# Side-chain replacements in a minibinder against holo-[acyl-carrier-protein] synthase

The target was holo-[acyl-carrier-protein] synthase from Campylobacterota.

Target sequence: MKIGTDIVAISRIENSITKFGDVFLDKFLNPDEKKNVLKIESIAGLWASKEAISKALGCGIGKDLSFKDIIIFKDEKNAPHFRLEKKAQEKHQIKESSLSISHDGGFAIGVVVIIL

Starting binder sequence: NNAAALPPGAKLNPGQLARLRKIVAGEYKEVKETAKKVYKEGKKGATKLVELMIKIIKRISKKYGQPIKEVFKVAAEMLMEILNELEN

The predicted pose of the binder on its target:
Amino acid sequence: MKIGTDIVAISRIENSITKFGDVFLDKFLNPDEKKNVLKIESIAGLWASKEAISKALGCGIGKDLSFKDIIIFKDEKNAPHFRLEKKAQEKHQIKESSLSISHDGGFAIGVVVIIL
Amino acid sequence: NNAAALPPGAKLNPGQLARLRKIVAGEYKEVKETAKKVYKEGKKGATKLVELMIKIIKRISKKYGQPIKEVFKVAAEMLMEILNELEN
């Protein structure tokens, strides 16, 4: 069992969007994620979640796992889940996972449990 | 009391951190029990653990007027300590 956590200031994400626009979003969001996200708080939640997942896998975001290798989606009850792109899944071999995303007080939080 | 509340991003000195660790430890019983269940049984309780972590962090920040960023750091550190003890 591996646990990853991350917290990010929403203002940091907002500043990056103000400065770089779609260049910033395209660096860490897949097309489906980008079209489904309308609020800055939700964008910050996706950032925190992808950072948390990379920490749980023990590698961080870098050469072994990119932001775009991680695809976050919601089920019919609006609960968040994730999957890895095919090559990343073959490398990391995730069996089970649970993801929770929230925001409060100007911060976004991601917490993940990964079973390998 | 809101008049004593710290800003959400405020940094804590060592004495304030020691107090915050005691607060988190006192609120963390269910988190510790849930983490033990997930460790022993695998997937069972994993969703409860992640949701409970967020719930406790928000509750401590609001109830004790503590900066949510520092509450998160202490809570995450304490969970990692619990998991390391279970592995050893």

All structures and changes in binding described here were computed, and none was measured.

## The middle of helix 2 and the flanking helices

The predicted affinity conferred by V50→F fell far below that of the parent, the best design so far and here the starting sequence. On binder helix 2, V50 had rested against the target's strand residues S98, S100, V111, V112 and V113. The variant could not be placed reliably, which suggested that the ring was too large for this site.

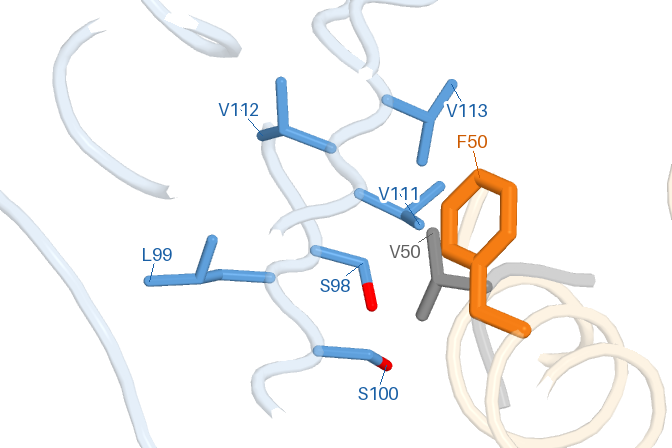
V50→F beside target S98–S100 and V111–V113, with the old side chain in gray, the new one in orange and target residues in blue. Only one of the repeated predictions is pictured each time, with dashes for its possible hydrogen bonds; only those that persist from model to model count as bonds in the text.

When V50→T was applied, predicted binding dropped steeply, and no dependable pose emerged. Threonine is close to valine in shape but exchanges a methyl for a hydroxyl, so the likely penalty was the burial of a polar group.

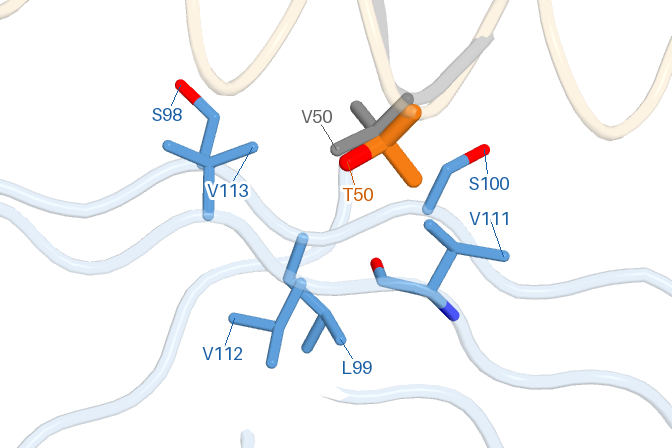
V50→T, laid onto the parent's pose, with target S98–S100 and V111–V113.

With L49→M and F72→V in place, the binder was predicted to underperform the parent. M49 on helix 2 met target V113 more fully than leucine had. On helix 3, V72 kept the ring's contacts with target I7 and I109 but lost T5 and D6. That shorter reach was a plausible cause, although this variant could not separate the replacements.

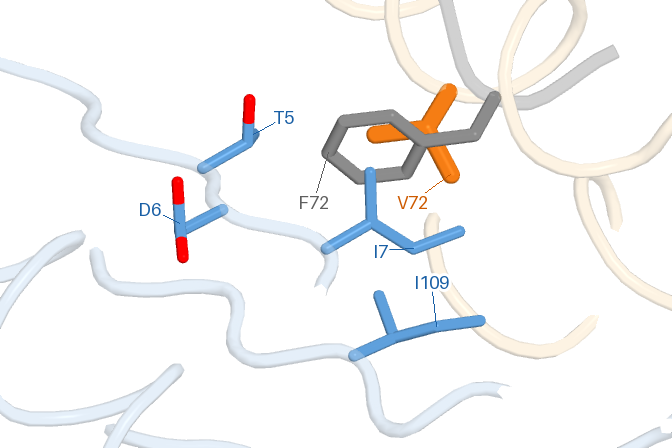
F72→V with target T5, D6, I7 and I109.

The pairing of A35→W and V38→I was notable for impairing modelled binding. On helix 1, V38 had lain against target M1 and A35 had grazed it. Neither new side chain held a steady contact, and binder L83 also lost M1, pointing to a looser fit at the target's N-terminus.

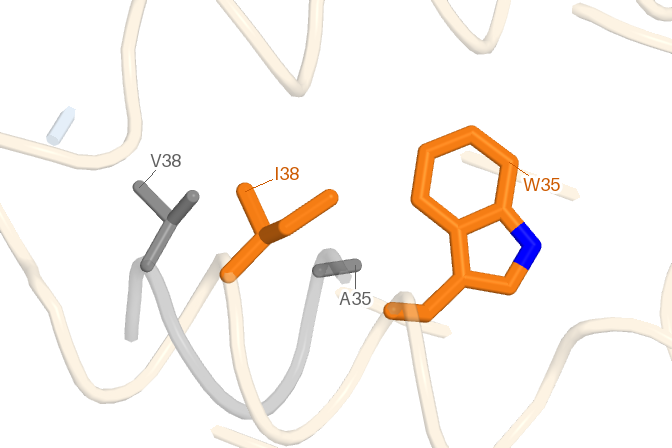
V38→I and A35→W, with the parent laid onto the new pose and no target residue near enough to draw.

The computed affinity conferred by E51→H and I54→F trailed the parent's by a wide margin. On helix 2, E51 had only brushed target S100, whereas I54 had fitted against S100, I101, S102, I109 and V111. The variant had no reliable placement, perhaps because the rigid ring crowded those strands, though the histidine may have contributed.

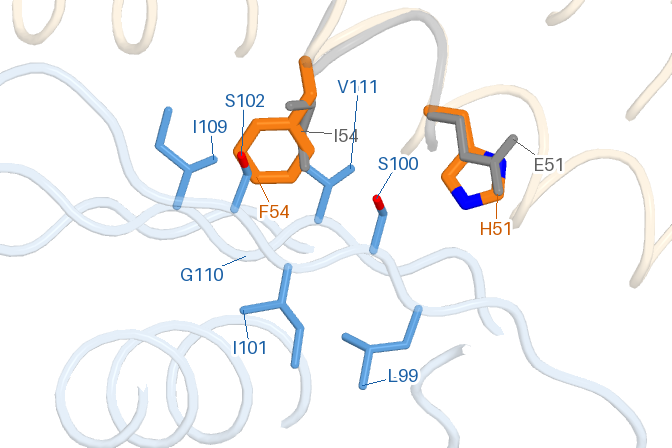
I54→F and E51→H, laid onto the parent's pose, with target L99–S102 and I109–V111.

## The interface rim and helix 3

When I57→Q was applied, predicted binding rose sharply, and this variant became the parent. Both side chains merely grazed target I109 from helix 2. Elsewhere, binder K43 gained a hydrogen bond to the backbone of target S97, while binder L83 lost target M1. A polar amide may suit this marginal position, but the local contacts did not explain so large a gain.

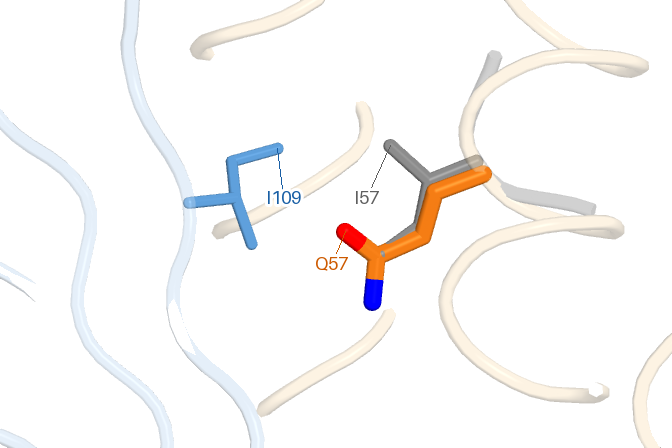
I57→Q with target I109.

With Y28→R and A76→T in place, the binder outperformed the parent in the predictions, and both were carried forward. Position 28 on helix 1 had no steady target contact before or after. On helix 3, alanine had scarcely reached target T5, whereas threonine lay against it and formed a hydrogen bond. Binder K69 also met target I7, and L83 regained target M1. The paired threonines offered a plausible explanation, but neither replacement was tested alone.

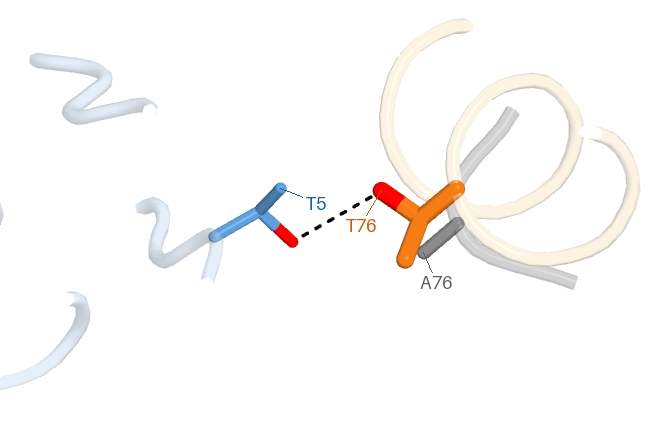
A76→T with target T5.

E87→H merited attention because it weakened predicted binding. The glutamate, near the end of helix 3, had lightly touched target M1, and histidine made no lasting contact. Loss of a negative charge near the target's amino terminus may have been responsible.

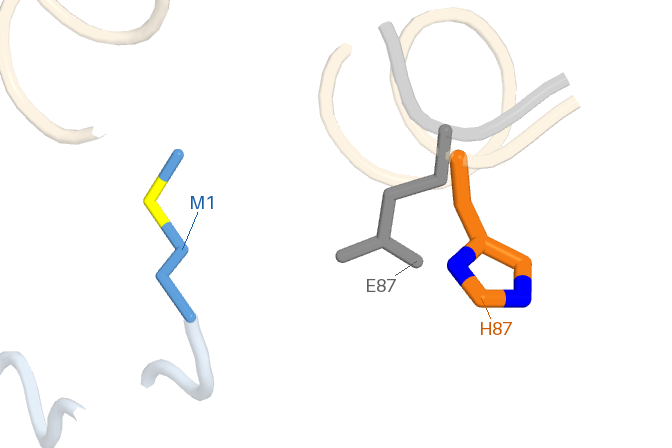
E87→H with target M1.

## Helix 2 against the target's strands

The predicted affinity conferred by A46→P and L83→F was far below the parent's. P46 kept alanine's contact with target V113 and added S98, while F83 held target I3 but lost M1. Binder V38 and Y39 also lost target M1. Proline lacks a backbone amide hydrogen and may have distorted helix 2, although the larger ring could equally have disturbed the fit.

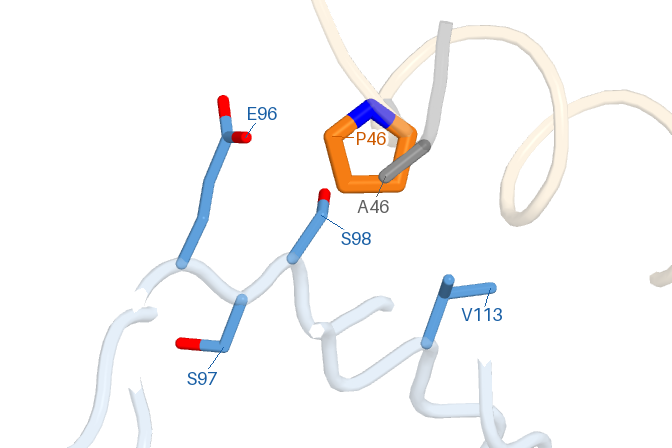
A46→P with target E96, S97, S98 and V113.

When A46→G and I54→Y were applied, computed binding fell markedly. Glycine barely reached target V113, and tyrosine retained target S102 while losing isoleucine's contacts with I109 and V111. Both positions thus gave up nonpolar packing, and glycine may also have loosened the helix.

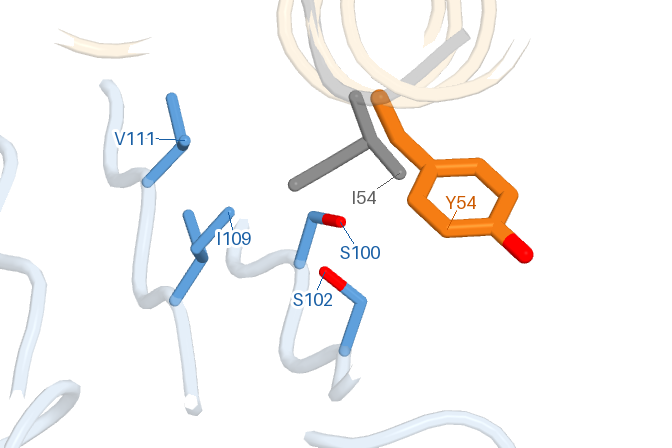
I54→Y with target S100, S102, I109 and V111.

With V50→M in place, the binder was predicted to underperform the parent badly. Methionine stayed against target V111, V112 and V113 but lost S98 and S100, and the hydrogen bonds from binder K43 to target S97 and binder T76 to target T5 disappeared. Hydrophobicity alone seemed insufficient, as the longer chain probably shifted the binder on the strands.

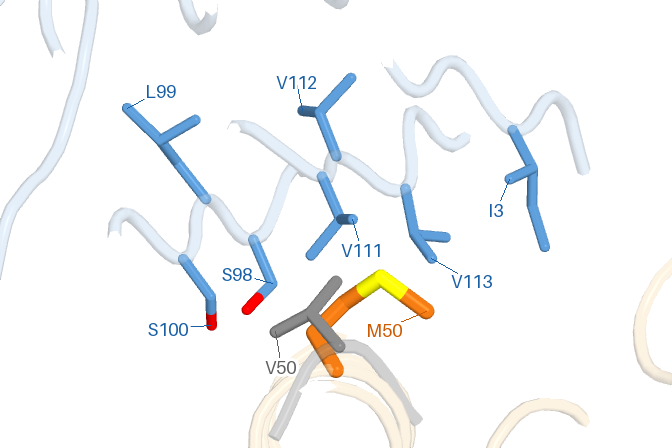
V50→M with target I3, S98–S100 and V111–V113.

G42→A with A46→L was of interest because it severely impaired modelled binding. G42, in the loop before helix 2, had skimmed target I115, and A46 had sat against target V113. No credible pose remained. Leucine may have overfilled a tight gap, or the loop may have needed glycine's conformational freedom.

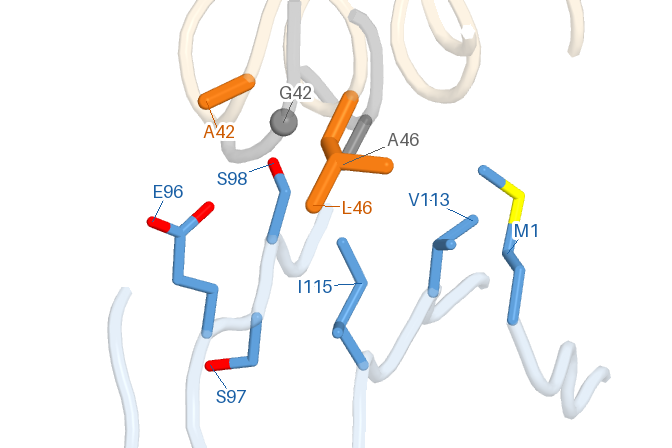
A46→L and G42→A with target M1, E96–S98, V113 and I115.

## The target's N-terminus and the strand around S98

The predicted affinity conferred by L83→K exceeded that of the parent, and the replacement was kept. Lysine preserved leucine's contacts with target M1 and I3, presumably through its methylene groups, leaving its charge free to face solvent. Binder E87 gained a hydrogen bond to the backbone of target M1, and binder I54 regained target S100. Lying one helical turn from E87, the lysine may have helped to orient it.

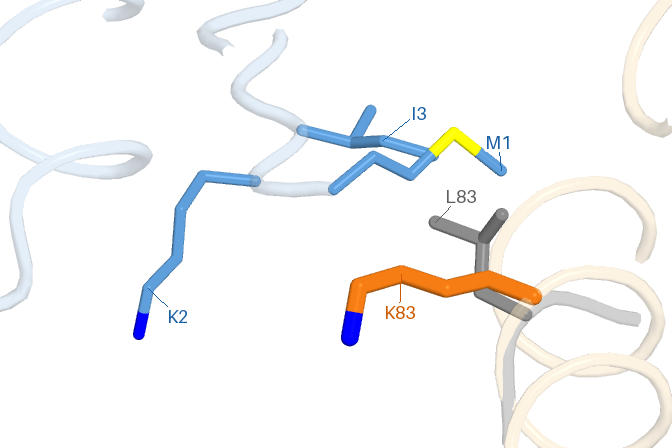
L83→K with target M1, K2 and I3.

When V50→H and F72→V were applied, expected binding declined steeply. Histidine formed a hydrogen bond to target S98 but lost V112 and V113, and V72 again fell short of target T5 and D6. Backbone-mediated hydrogen bonds from binder K43 and T47 to the target's S97–S98 segment were also lost. The new polar contact apparently could not compensate.

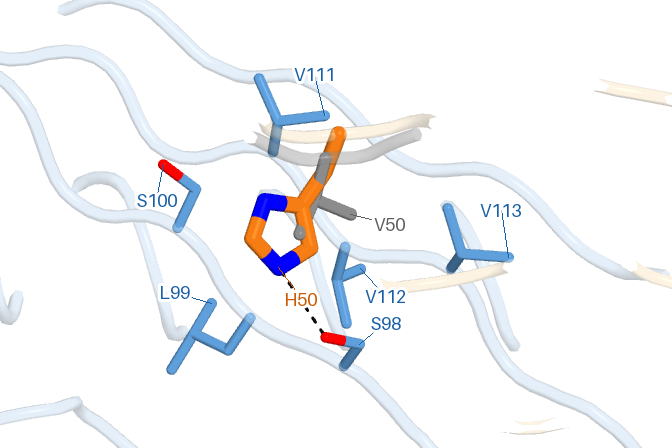
V50→H with target S98–S100 and V111–V113.

With K43→R and K83→I in place, the binder underperformed the parent in the predictions. At the start of helix 2, arginine formed a salt bridge with target E96 but gave up lysine's hydrogen bonds with S97 and S98. I83 still contacted target M1 and I3. An exposed salt bridge may have been a poor exchange, though returning position 83 to a nonpolar residue could also account for the decline.

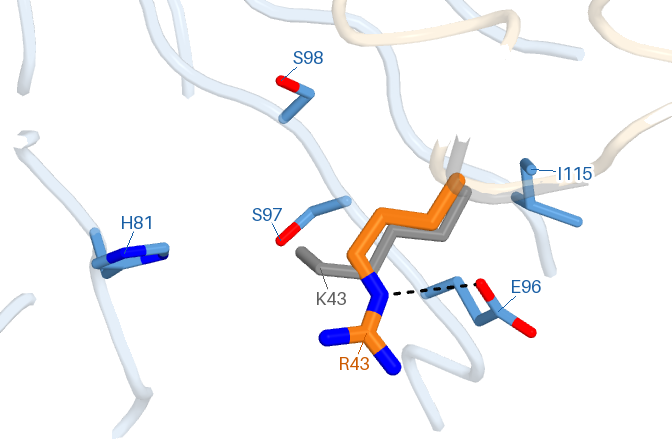
K43→R with target H81, E96–S98 and I115.

## Positions around the hydrophobic centre

The computed affinity conferred by I54→V and K58→R roughly equalled that of the parent, which was retained. Valine kept target S100 but lost S102, I109 and V111, while binder V50 added target L99. Position 58 on helix 2 stayed peripheral, brushing target H103 and D104 instead of S102 and D104. A smaller branched residue at 54 thus seemed tolerable, at least in this pairing.

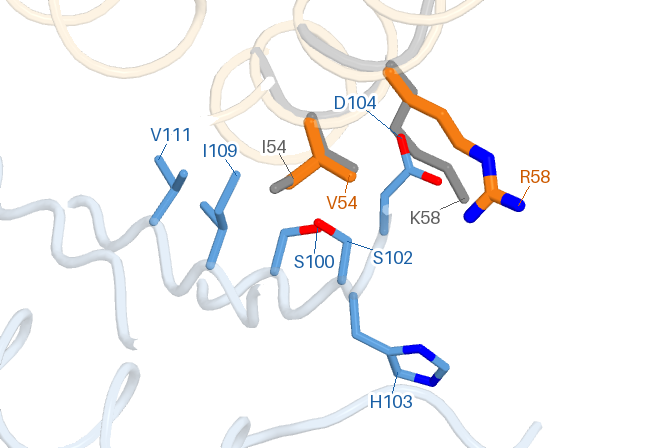
I54→V and K58→R with target S100, S102–D104, I109 and V111.

When L49→M was applied alone, predicted binding stayed essentially flat, and the parent was unchanged. Methionine lay against target V113 as leucine had, consistent with their similar size and hydrophobicity. This implicated F72→V in the earlier paired loss, although the parent had since changed.

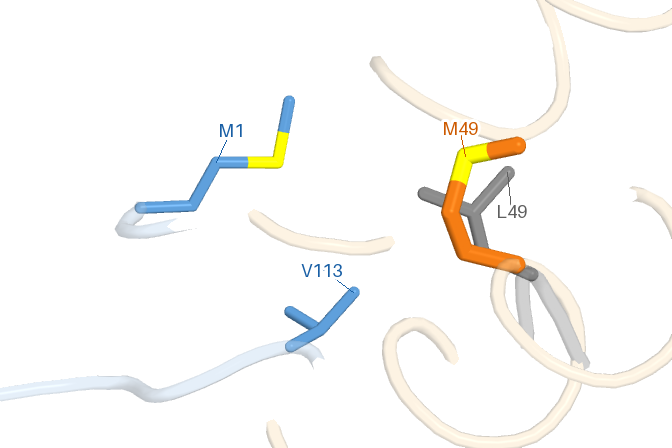
L49→M with target M1 and V113.

With V38→I in place, the binder approximately matched the parent in modelled binding and did not replace it. Isoleucine kept target M1 and I115, though both it and binder L49 lost target V113. The extra carbon appeared acceptable, making A35→W the likelier cause of the earlier helix 1 result.

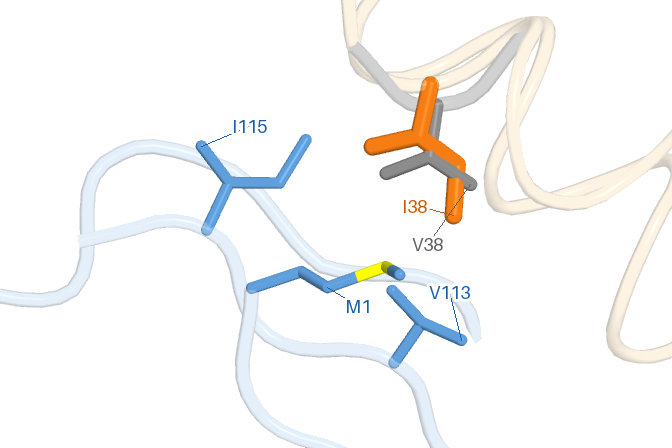
V38→I with target M1, V113 and I115.

E51→D with L79→I was informative because it left predicted binding about the same, and neither was adopted. Aspartate formed a hydrogen bond to target S100, which glutamate had hardly touched, while I79 on helix 3 preserved leucine's contact with target I3. The new bond may have added little because water competes for exposed polar groups.

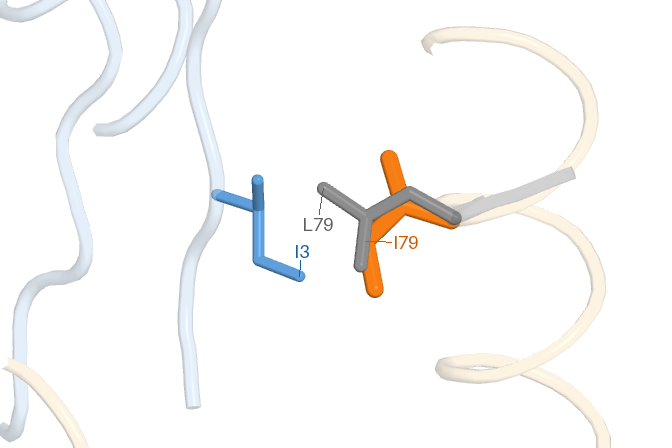
L79→I with target I3.

## The interface as a whole

The best design carried Y28→R, I57→Q, A76→T and L83→K. It had a confidently modelled interface and was predicted to bind far better than the starting sequence.

Final binder sequence: NNAAALPPGAKLNPGQLARLRKIVAGERKEVKETAKKVYKEGKKGATKLVELMIKIQKRISKKYGQPIKEVFKVATEMLMEIKNELEN

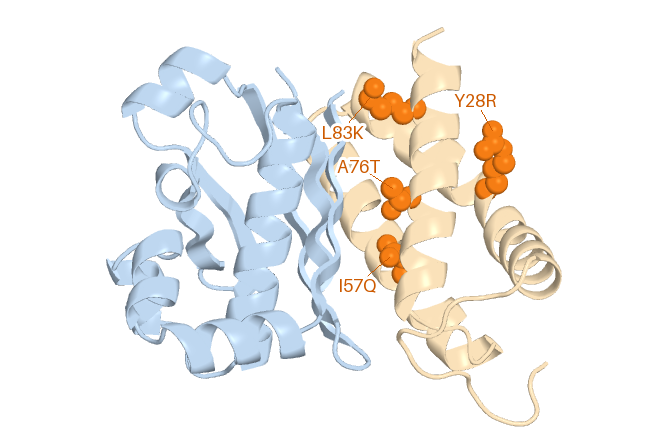
The final complex, with the target in pale blue, the binder in pale orange and side chains that differ from the start as orange spheres.

The predictions favored a binder whose helix 2 lay closely against target S98–S102 and I109–V113 through compact, nonpolar side chains. Valine was preferred at binder position 50, where every variant with a larger or more polar residue fared far worse. Alanine suited 46, and isoleucine or valine suited 54. On helix 3, phenylalanine at 72 spanned target T5–I7 and I109, while aliphatic residues at binder positions 38, 49 and 79 accepted conservative replacements.

Around this centre, the predictions favored polar binder residues: glutamine at 57, lysine at 83 and glutamate at 87 near target M1, and K43 and T47 hydrogen bonding to the target strand at S97–S98. Threonine at 76, facing target T5, was favored together with R28. On the less direct evidence of paired replacements, the changes to avoid were aromatic rings at 35 or 54, proline, glycine or leucine at 46, and a shortened side chain at 72. A new hydrogen bond or salt bridge brought no predicted benefit in variants that gave up established hydrogen bonds along the target's S97–S98 segment.